# Nanobody mutations against a universal stress protein

The target is a universal stress protein from Noviherbaspirillum.

Target sequence: MKILIALDGSDCSKLVQKYVTTHPALFDAPHDCMALTVVPDVPPHAAAVVGKNVVTNYIREEAEKVLSPVRRFFEENGYNIKTQFKHGHAPEIIAETATKGAYDLIVMGSHGHSALGSLVTGSVTAKVLAYCKVPVLIVR

Starting nanobody, numbered sequentially along its chain: EVQLVESGGGVVQPGGSLRLSCVASRIDVKEYLMAWYRQTPGNQRDWLATIRIDGKIVYADSVKGRFTVSRDNAKNTVYLQMNSLRPEDTALYYCRDNFFDYWGQGTLVTVSS

Predicted structure:
């Protein structure tokens, strides 16, 4: 089974990481897991001022802030989970990645950075559910 | 509150062996990710090995073949058997619960000729 794990470094996202470690039957071999983070685009006017190389390095650095601890966490717990970053509008990128990559499941938290402690589904999660038909496992 | 107590550290000659123990309270070691780390002065803690809830054991390359992790569920204890010890293994050794992020106080291992 191919599984896309969407992470943004929030507390809810860290709950997703811990859920993975308590369910090896789902997230270990032979299943193929990818951890994805999506960095928001730099506004076009700012991008034009600072140049493409600065924007590219900024996006990579922001993604690494999320993915470096994720890689260390999974490696130290015996999971061979690949990591990837993309940039853009998170719900669209997540849905597109899952659809074009023929993923069987999307795993994500109920919230991002702005809705900690709420029982209400966050805007990214709600939009992913609306944008694609790939099943979504929401960890809360 | 979870408590982890390491013991079994000491002074040993190069090539020697030592067995460390980590006794847990208020968690069942078979139901959580239990790991061993070590730290030398001025450095970050280095991961050594993890025993997963399914019983699979993962070792860092630096200790693979020399160190062995085991678990005694009846005693709620995780062990680190260290063989073929080298001076560079001198460190403070910690066990950790990787789910609740609890650490023990550490036990000192000194390997000196």
């Amino acid at each position: 089974m191919k599984i896309l794990i969407a992470l943004d470094g929030s507390d809810c996202s860290k709950l997703v990481q811990k859920y993975v470690t308590t369910h090896p039957a789902l997230f270990d071999a032979p299943h193929d897991c990818m951890a994805l983070t999506v960095v928001p685009d730099v506004p076009p006017h700012a991008a034009a001022v600072v140049g493409k190389n600065v924007v590219t390095n900024y996006i990579r650095e922001e993604a690494e802030k999320v993915l470096s601890p994720v890689r260390r966490f999974f490696e130290e717990n015996g999971y061979n989970i690949k990591t990837q970053f993309k940039h853009g509008h998170a719900p669209e990128i997540i849905a597109e990645t899952a659809t074009k990559g023929a993923y069987d499941l999307i795993v994500m938290g109920s919230h991002g950075h702005s809705a900690l402690g709420s029982l209400v589904t966050g805007s990214v999660t709600a939009k992913v559910l609306a944008y694609c038909k790939v099943p979504v496992l929401i960890v809360r | 509150e979870v408590q982890l107590v390491e013991s079994g550290g000491g002074v040993v000659q190069p090539g020697g062996s030592l067995r460390l123990s980590c006794v847990a309270s208020r968690i069942d070691v078979k139901e959580y990710l239990m790991a061993w780390y070590r730290q030398t002065p001025g450095n970050q803690r280095d991961w050594l090995a993890t025993i997963r809830i399914d019983g699979k054991i993962v070792y860092a390359d630096s200790v693979k073949g020399r160190f062995t992790v085991s678990r005694d569920n009846a005693k709620n204890t995780v062990y680190l058997q260290m063989n073929s010890l080298r001076p560079e293994d001198t460190a403070l050794y910690y066990c950790r619960d990787n789910f609740f992020d609890y650490w023990g106080q550490g036990t000192l291992v000194t390997v000196s000729s």

All structures and binding outcomes here are computational predictions, with no experimental measurement behind them.

## R52N

What happens when asparagine replaces the binder's R52, in CDR2?

Prediction: Modelled affinity falls sharply. In the starting design, R52 forms a salt bridge with target D28, hydrogen-bonds to the backbone of G78 and lies against Y79. Asparagine is shorter and uncharged, so it probably cannot cover this stretch of target loops. The variant has no reliable pose.

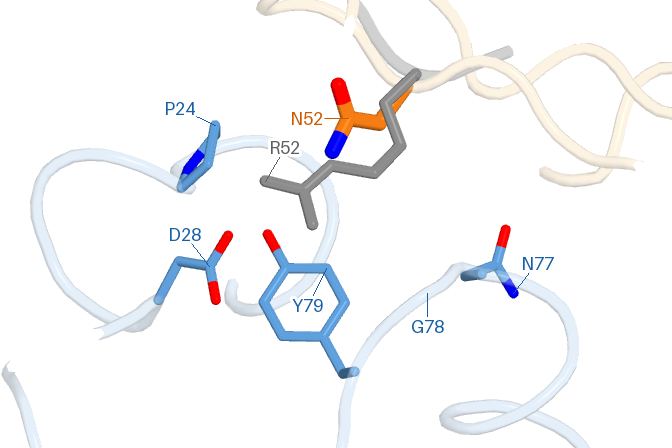
R52N near target D28, G78 and Y79, with the old side chain gray, the new one orange and target residues blue. In every panel, a dashed line is a polar contact in that particular model; the description keeps to bonds found in a majority of the models.

## R52Y

How does tyrosine fare at the same position?

Prediction: It is expected to impair binding severely, and no dependable pose emerges. A ring could in principle rest against target Y79, but it offers D28 no positive charge. Size alone seems a poor substitute for arginine.

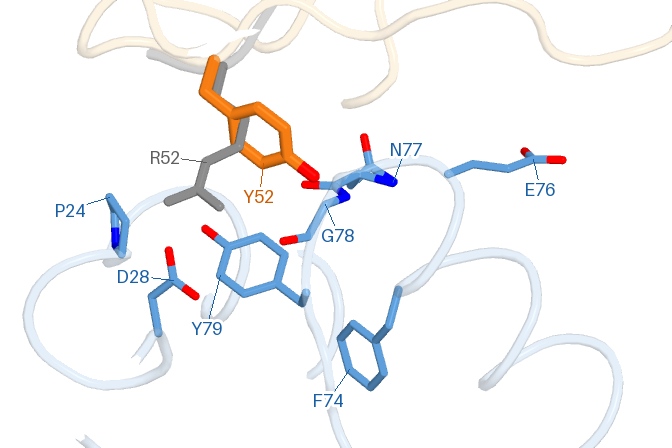
R52Y laid onto the earlier design's pose, near target D28, G78 and Y79.

## R52S/F99Y

What about serine at 52, with tyrosine at 99 in CDR3?

Prediction: The modelled interface deteriorates badly. Binder F99 packs against K18 and T22 on a target helix, and its backbone hydrogen-bonds to K18. Losing arginine could explain the result alone, so the added hydroxyl at 99 cannot be judged.

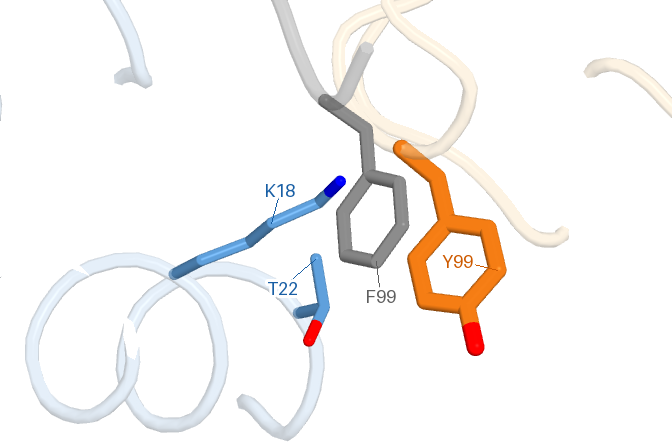
F99Y beside target K18 and T22.

## D54A/V58T

What follows from two other CDR2 mutations, alanine at 54 and threonine at 58?

Prediction: Computed affinity drops steeply, leaving the pose uncertain. Binder D54 touches target P24 but sits near the like-charged D28, while V58 rests on G78. Removing a repulsion might seem helpful, and threonine is close to valine in shape, so the contacts do not readily explain this loss.

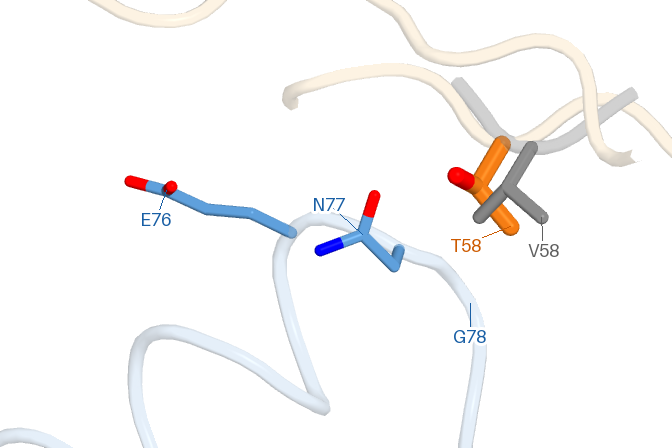
V58T near target E76, N77 and G78.

## V58T/N98Y

What if V58T is paired instead with tyrosine at 98 in CDR3?

Prediction: The modelled interface improves greatly, and this variant becomes the running best. Binder N98 only grazed target F73 and N77, whereas Y98 packs against T21 and F73, plausibly filling underused space between two helices. T58 hydrogen-bonds to the backbone of target E76.

Elsewhere, binder T50 gains packing and a hydrogen bond with N77, and K56 bonds to the G78 backbone, while Y37 loses its bond to E76. The two mutations share the credit for now. Tolerance of T58 here also casts suspicion on D54A in the previous variant.

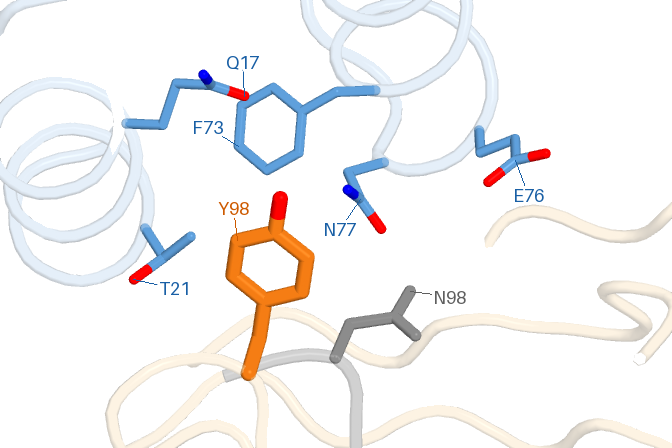
N98Y among target T21, F73 and N77.

## E31I/L33N/Y98D

How does the binder respond to two CDR1 mutations plus aspartate at 98?

Prediction: Binding is predicted to weaken drastically, with no trustworthy pose. Binder E31 scarcely reaches target T22, but L33 packs against T21 and N77, and Y98 against T21 and F73. Making both packing residues polar probably strips away useful hydrophobic contact, though no single mutation can be blamed.

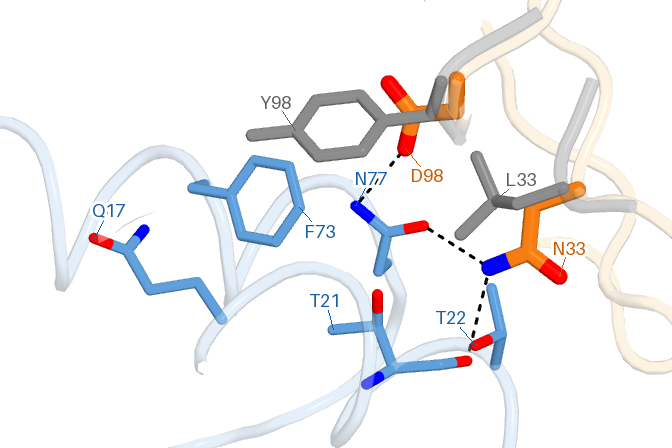
Y98D and L33N near target T21, F73 and N77.

## I53K/F99E

What do charges at binder positions 53 and 99 do?

Prediction: Modelled affinity falls a long way, and the complex has no settled arrangement. I53 covers target T22 and P24, and F99 covers K18 and T22. Glutamate might have paired with K18, but the cost of placing two charges where nonpolar side chains packed may outweigh that.

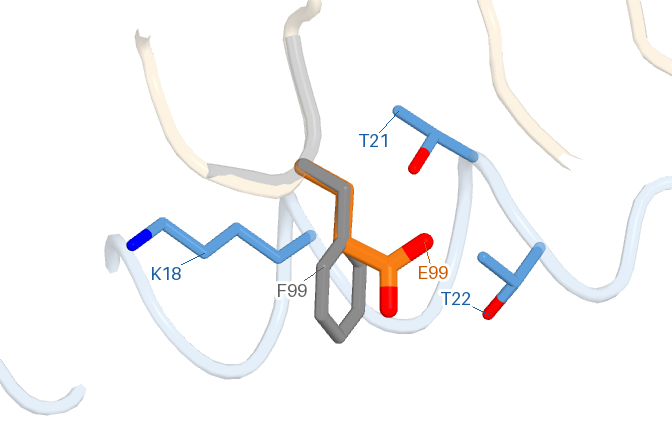
F99E laid onto the earlier design's pose, beside target K18, T21 and T22.

## L33P

What is the effect of proline alone at 33 in CDR1?

Prediction: Computed affinity rises, and P33 joins the running best. Proline keeps leucine's contact with target T21 and gives up the one with N77. Binder Y37 regains its hydrogen bond to E76, R52 now packs on N77, and T58 on G78. In exchange, the T50–N77 and R52–G78 hydrogen bonds disappear, as does K56's packing on G78.

The compact ring may stiffen the loop or let its neighbors settle differently, but these mixed changes offer no single explanation.

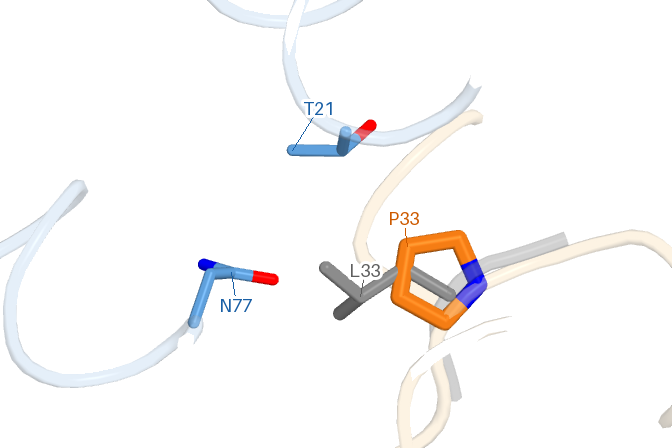
L33P beside target T21 and N77.

## R52K/D54E/F99H

How do lysine at 52, glutamate at 54 and histidine at 99 behave together?

Prediction: The modelled interface deteriorates severely, and no credible pose remains. The swaps look mild, keeping both charges and a ring. Yet lysine lacks the broad, flat tip that arginine offers target D28 and Y79, glutamate retains a negative charge near D28, and histidine is more polar than phenylalanine. Any of these could contribute.

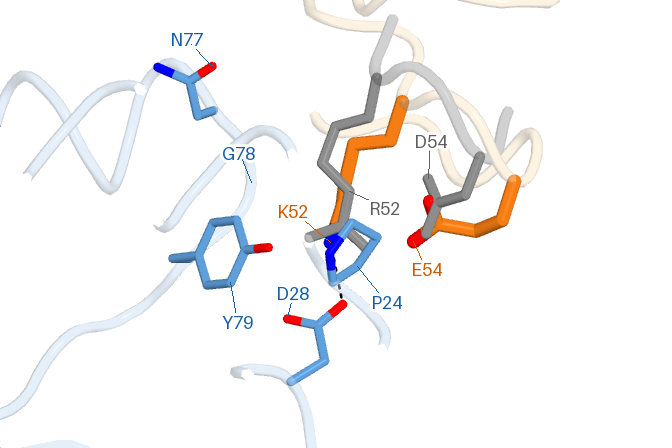
R52K and D54E near target P24, D28 and Y79.

## R52Y/K56R

What happens when tyrosine at 52 is combined with arginine at 56 in CDR2?

Prediction: The pair is expected to impair binding heavily. Binder K56 had hydrogen-bonded to the target's G78 backbone, which arginine could also do in principle. With the pose again unresolved, the likeliest reading is that a nearby arginine cannot replace R52's salt bridge to D28.

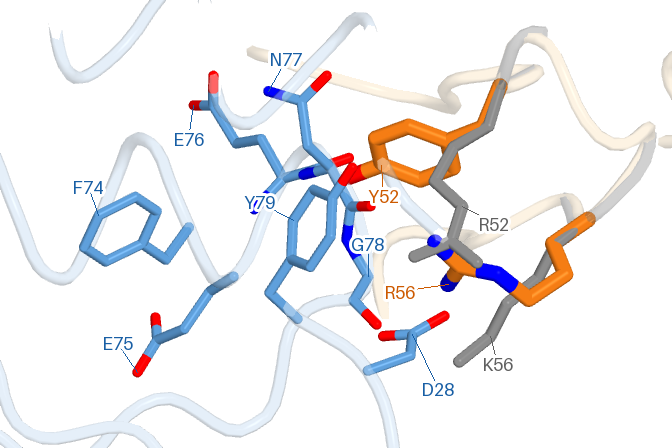
R52Y and K56R laid onto the earlier design's pose, near target D28, G78 and Y79.

## T58V

What does returning binder position 58 to valine do?

Prediction: Modelled affinity is essentially unchanged, so the running best keeps T58. Both side chains rest on target G78, and the hydrogen bond to that residue's backbone passes from binder K56 to R52. The hydroxyl appears dispensable, which suggests that N98Y drove the earlier gain.

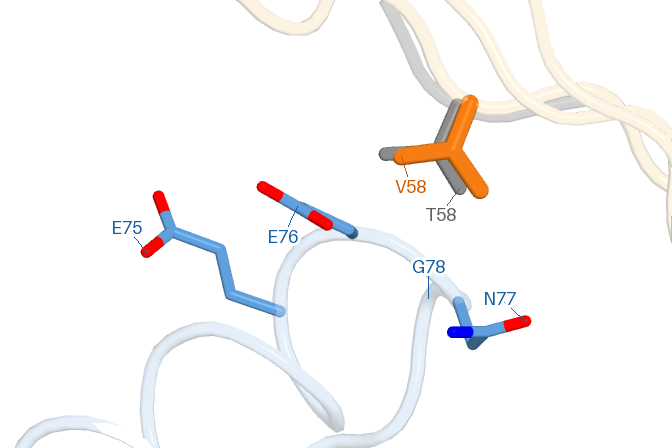
T58V near target E76, N77 and G78.

## T58D/Y98I

What about aspartate at 58 with isoleucine at 98?

Prediction: Computed affinity plunges, and the pose is no longer reliable. In the running best, Y98 packs against target F73 and N77 and hydrogen-bonds to E76. Isoleucine has neither its ring nor its hydroxyl, while D58 would bring negative charge toward E76. Either could be costly.

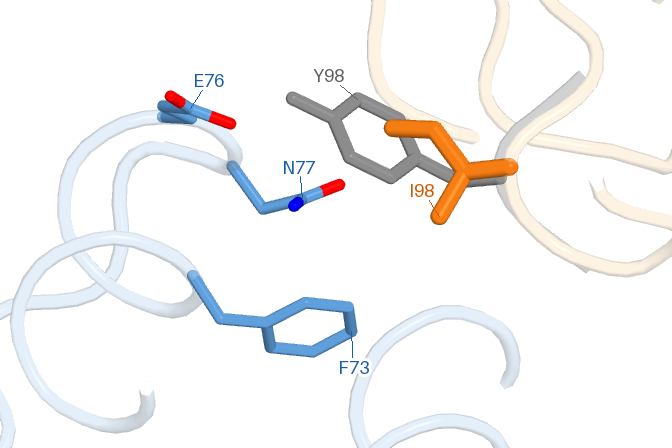
Y98I laid onto the earlier design's pose, near target F73, E76 and N77.

## R52A/K56T/F99N

How does the binder fare with smaller side chains at 52, 56 and 99?

Prediction: Binding is predicted to suffer greatly, with no convincing pose. Alanine cannot form the salt bridge to target D28, threonine may fall short of G78, and asparagine offers K18 and T22 little nonpolar surface. Their separate effects are unknown.

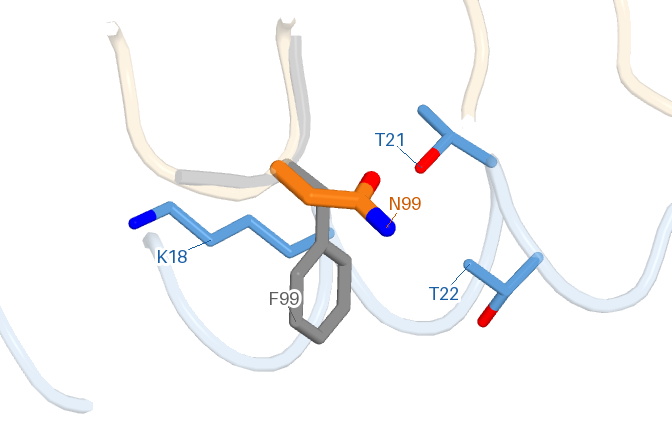
F99N laid onto the earlier design's pose, beside target K18, T21 and T22.

## R52N/I53L/F99Y

What comes of combining asparagine at 52, leucine at 53 and tyrosine at 99?

Prediction: The modelled interface is far poorer, and its geometry is uncertain. R52N was already damaging alone in the starting design. This variant therefore says little about whether leucine suits target T22 and P24, or tyrosine suits K18 and T22.

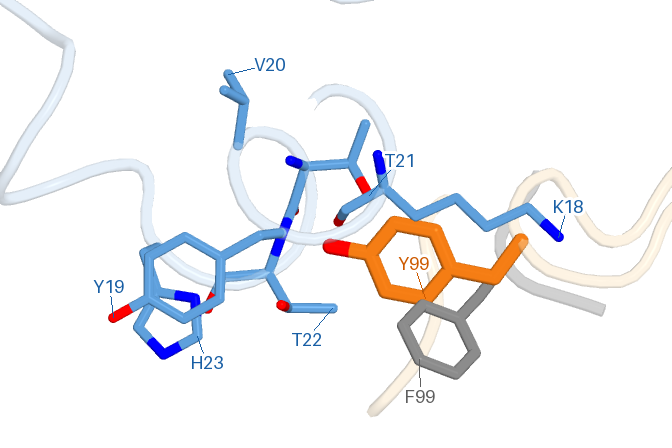
F99Y laid onto the earlier design's pose, near target K18, T21 and T22.

## T58V/F99I/F100L

What if valine at 58 accompanies isoleucine and leucine at 99 and 100 in CDR3?

Prediction: The trio is expected to improve binding and becomes the running best. I99 keeps phenylalanine's packing on target K18 and T22 and its backbone hydrogen bond to K18, so a ring is not required. Neither residue at 100 touches the target consistently. V58 rests on G78, whose backbone bond again moves from binder K56 to R52.

Since T58V alone was neutral, the gain probably comes from one or both CDR3 mutations, though the contacts do not show how.

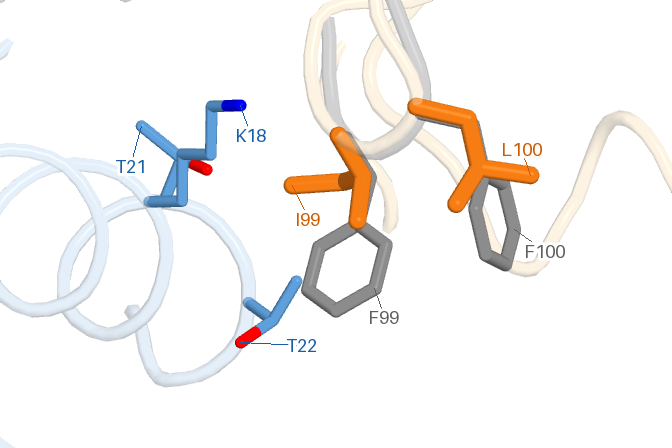
F99I and F100L, with target K18, T21 and T22.

## The final design

The best design overall carries L33P/N98Y/F99I/F100L, with position 58 back at valine. Its interface is confidently modelled, and its predicted affinity is far above that of the start.

Final sequence: EVQLVESGGGVVQPGGSLRLSCVASRIDVKEYPMAWYRQTPGNQRDWLATIRIDGKIVYADSVKGRFTVSRDNAKNTVYLQMNSLRPEDTALYYCRDYILDYWGQGTLVTVSS

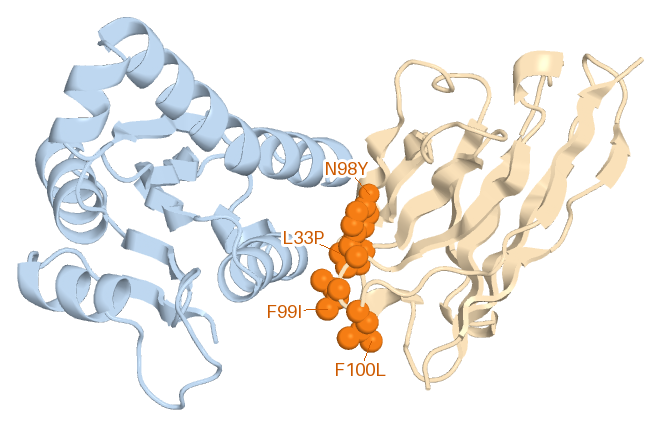
The final complex, with the target pale blue, the binder pale orange and side chains that differ from the start as orange spheres.

## What this target wants from a binder

The predictions favor arginine at binder position 52, pairing with target D28 and lying against N77 and Y79. They also favor tyrosine at 98, against F73 and N77 and hydrogen-bonded to E76. Nonpolar side chains suit the patch from target K18 to P24: proline at 33, isoleucine at 53, and isoleucine or phenylalanine at 99. Position 58 accepts valine or threonine beside G78.

Binder Y37, W47 and T50 engage target E76, and D101 forms a salt bridge with K18, although none of these was varied.

The predictions argue most clearly against replacing R52. Combinations that put polar or charged residues at 33, 53 or 99, removed Y98 or altered D54 also fared badly, but their individual costs remain unresolved.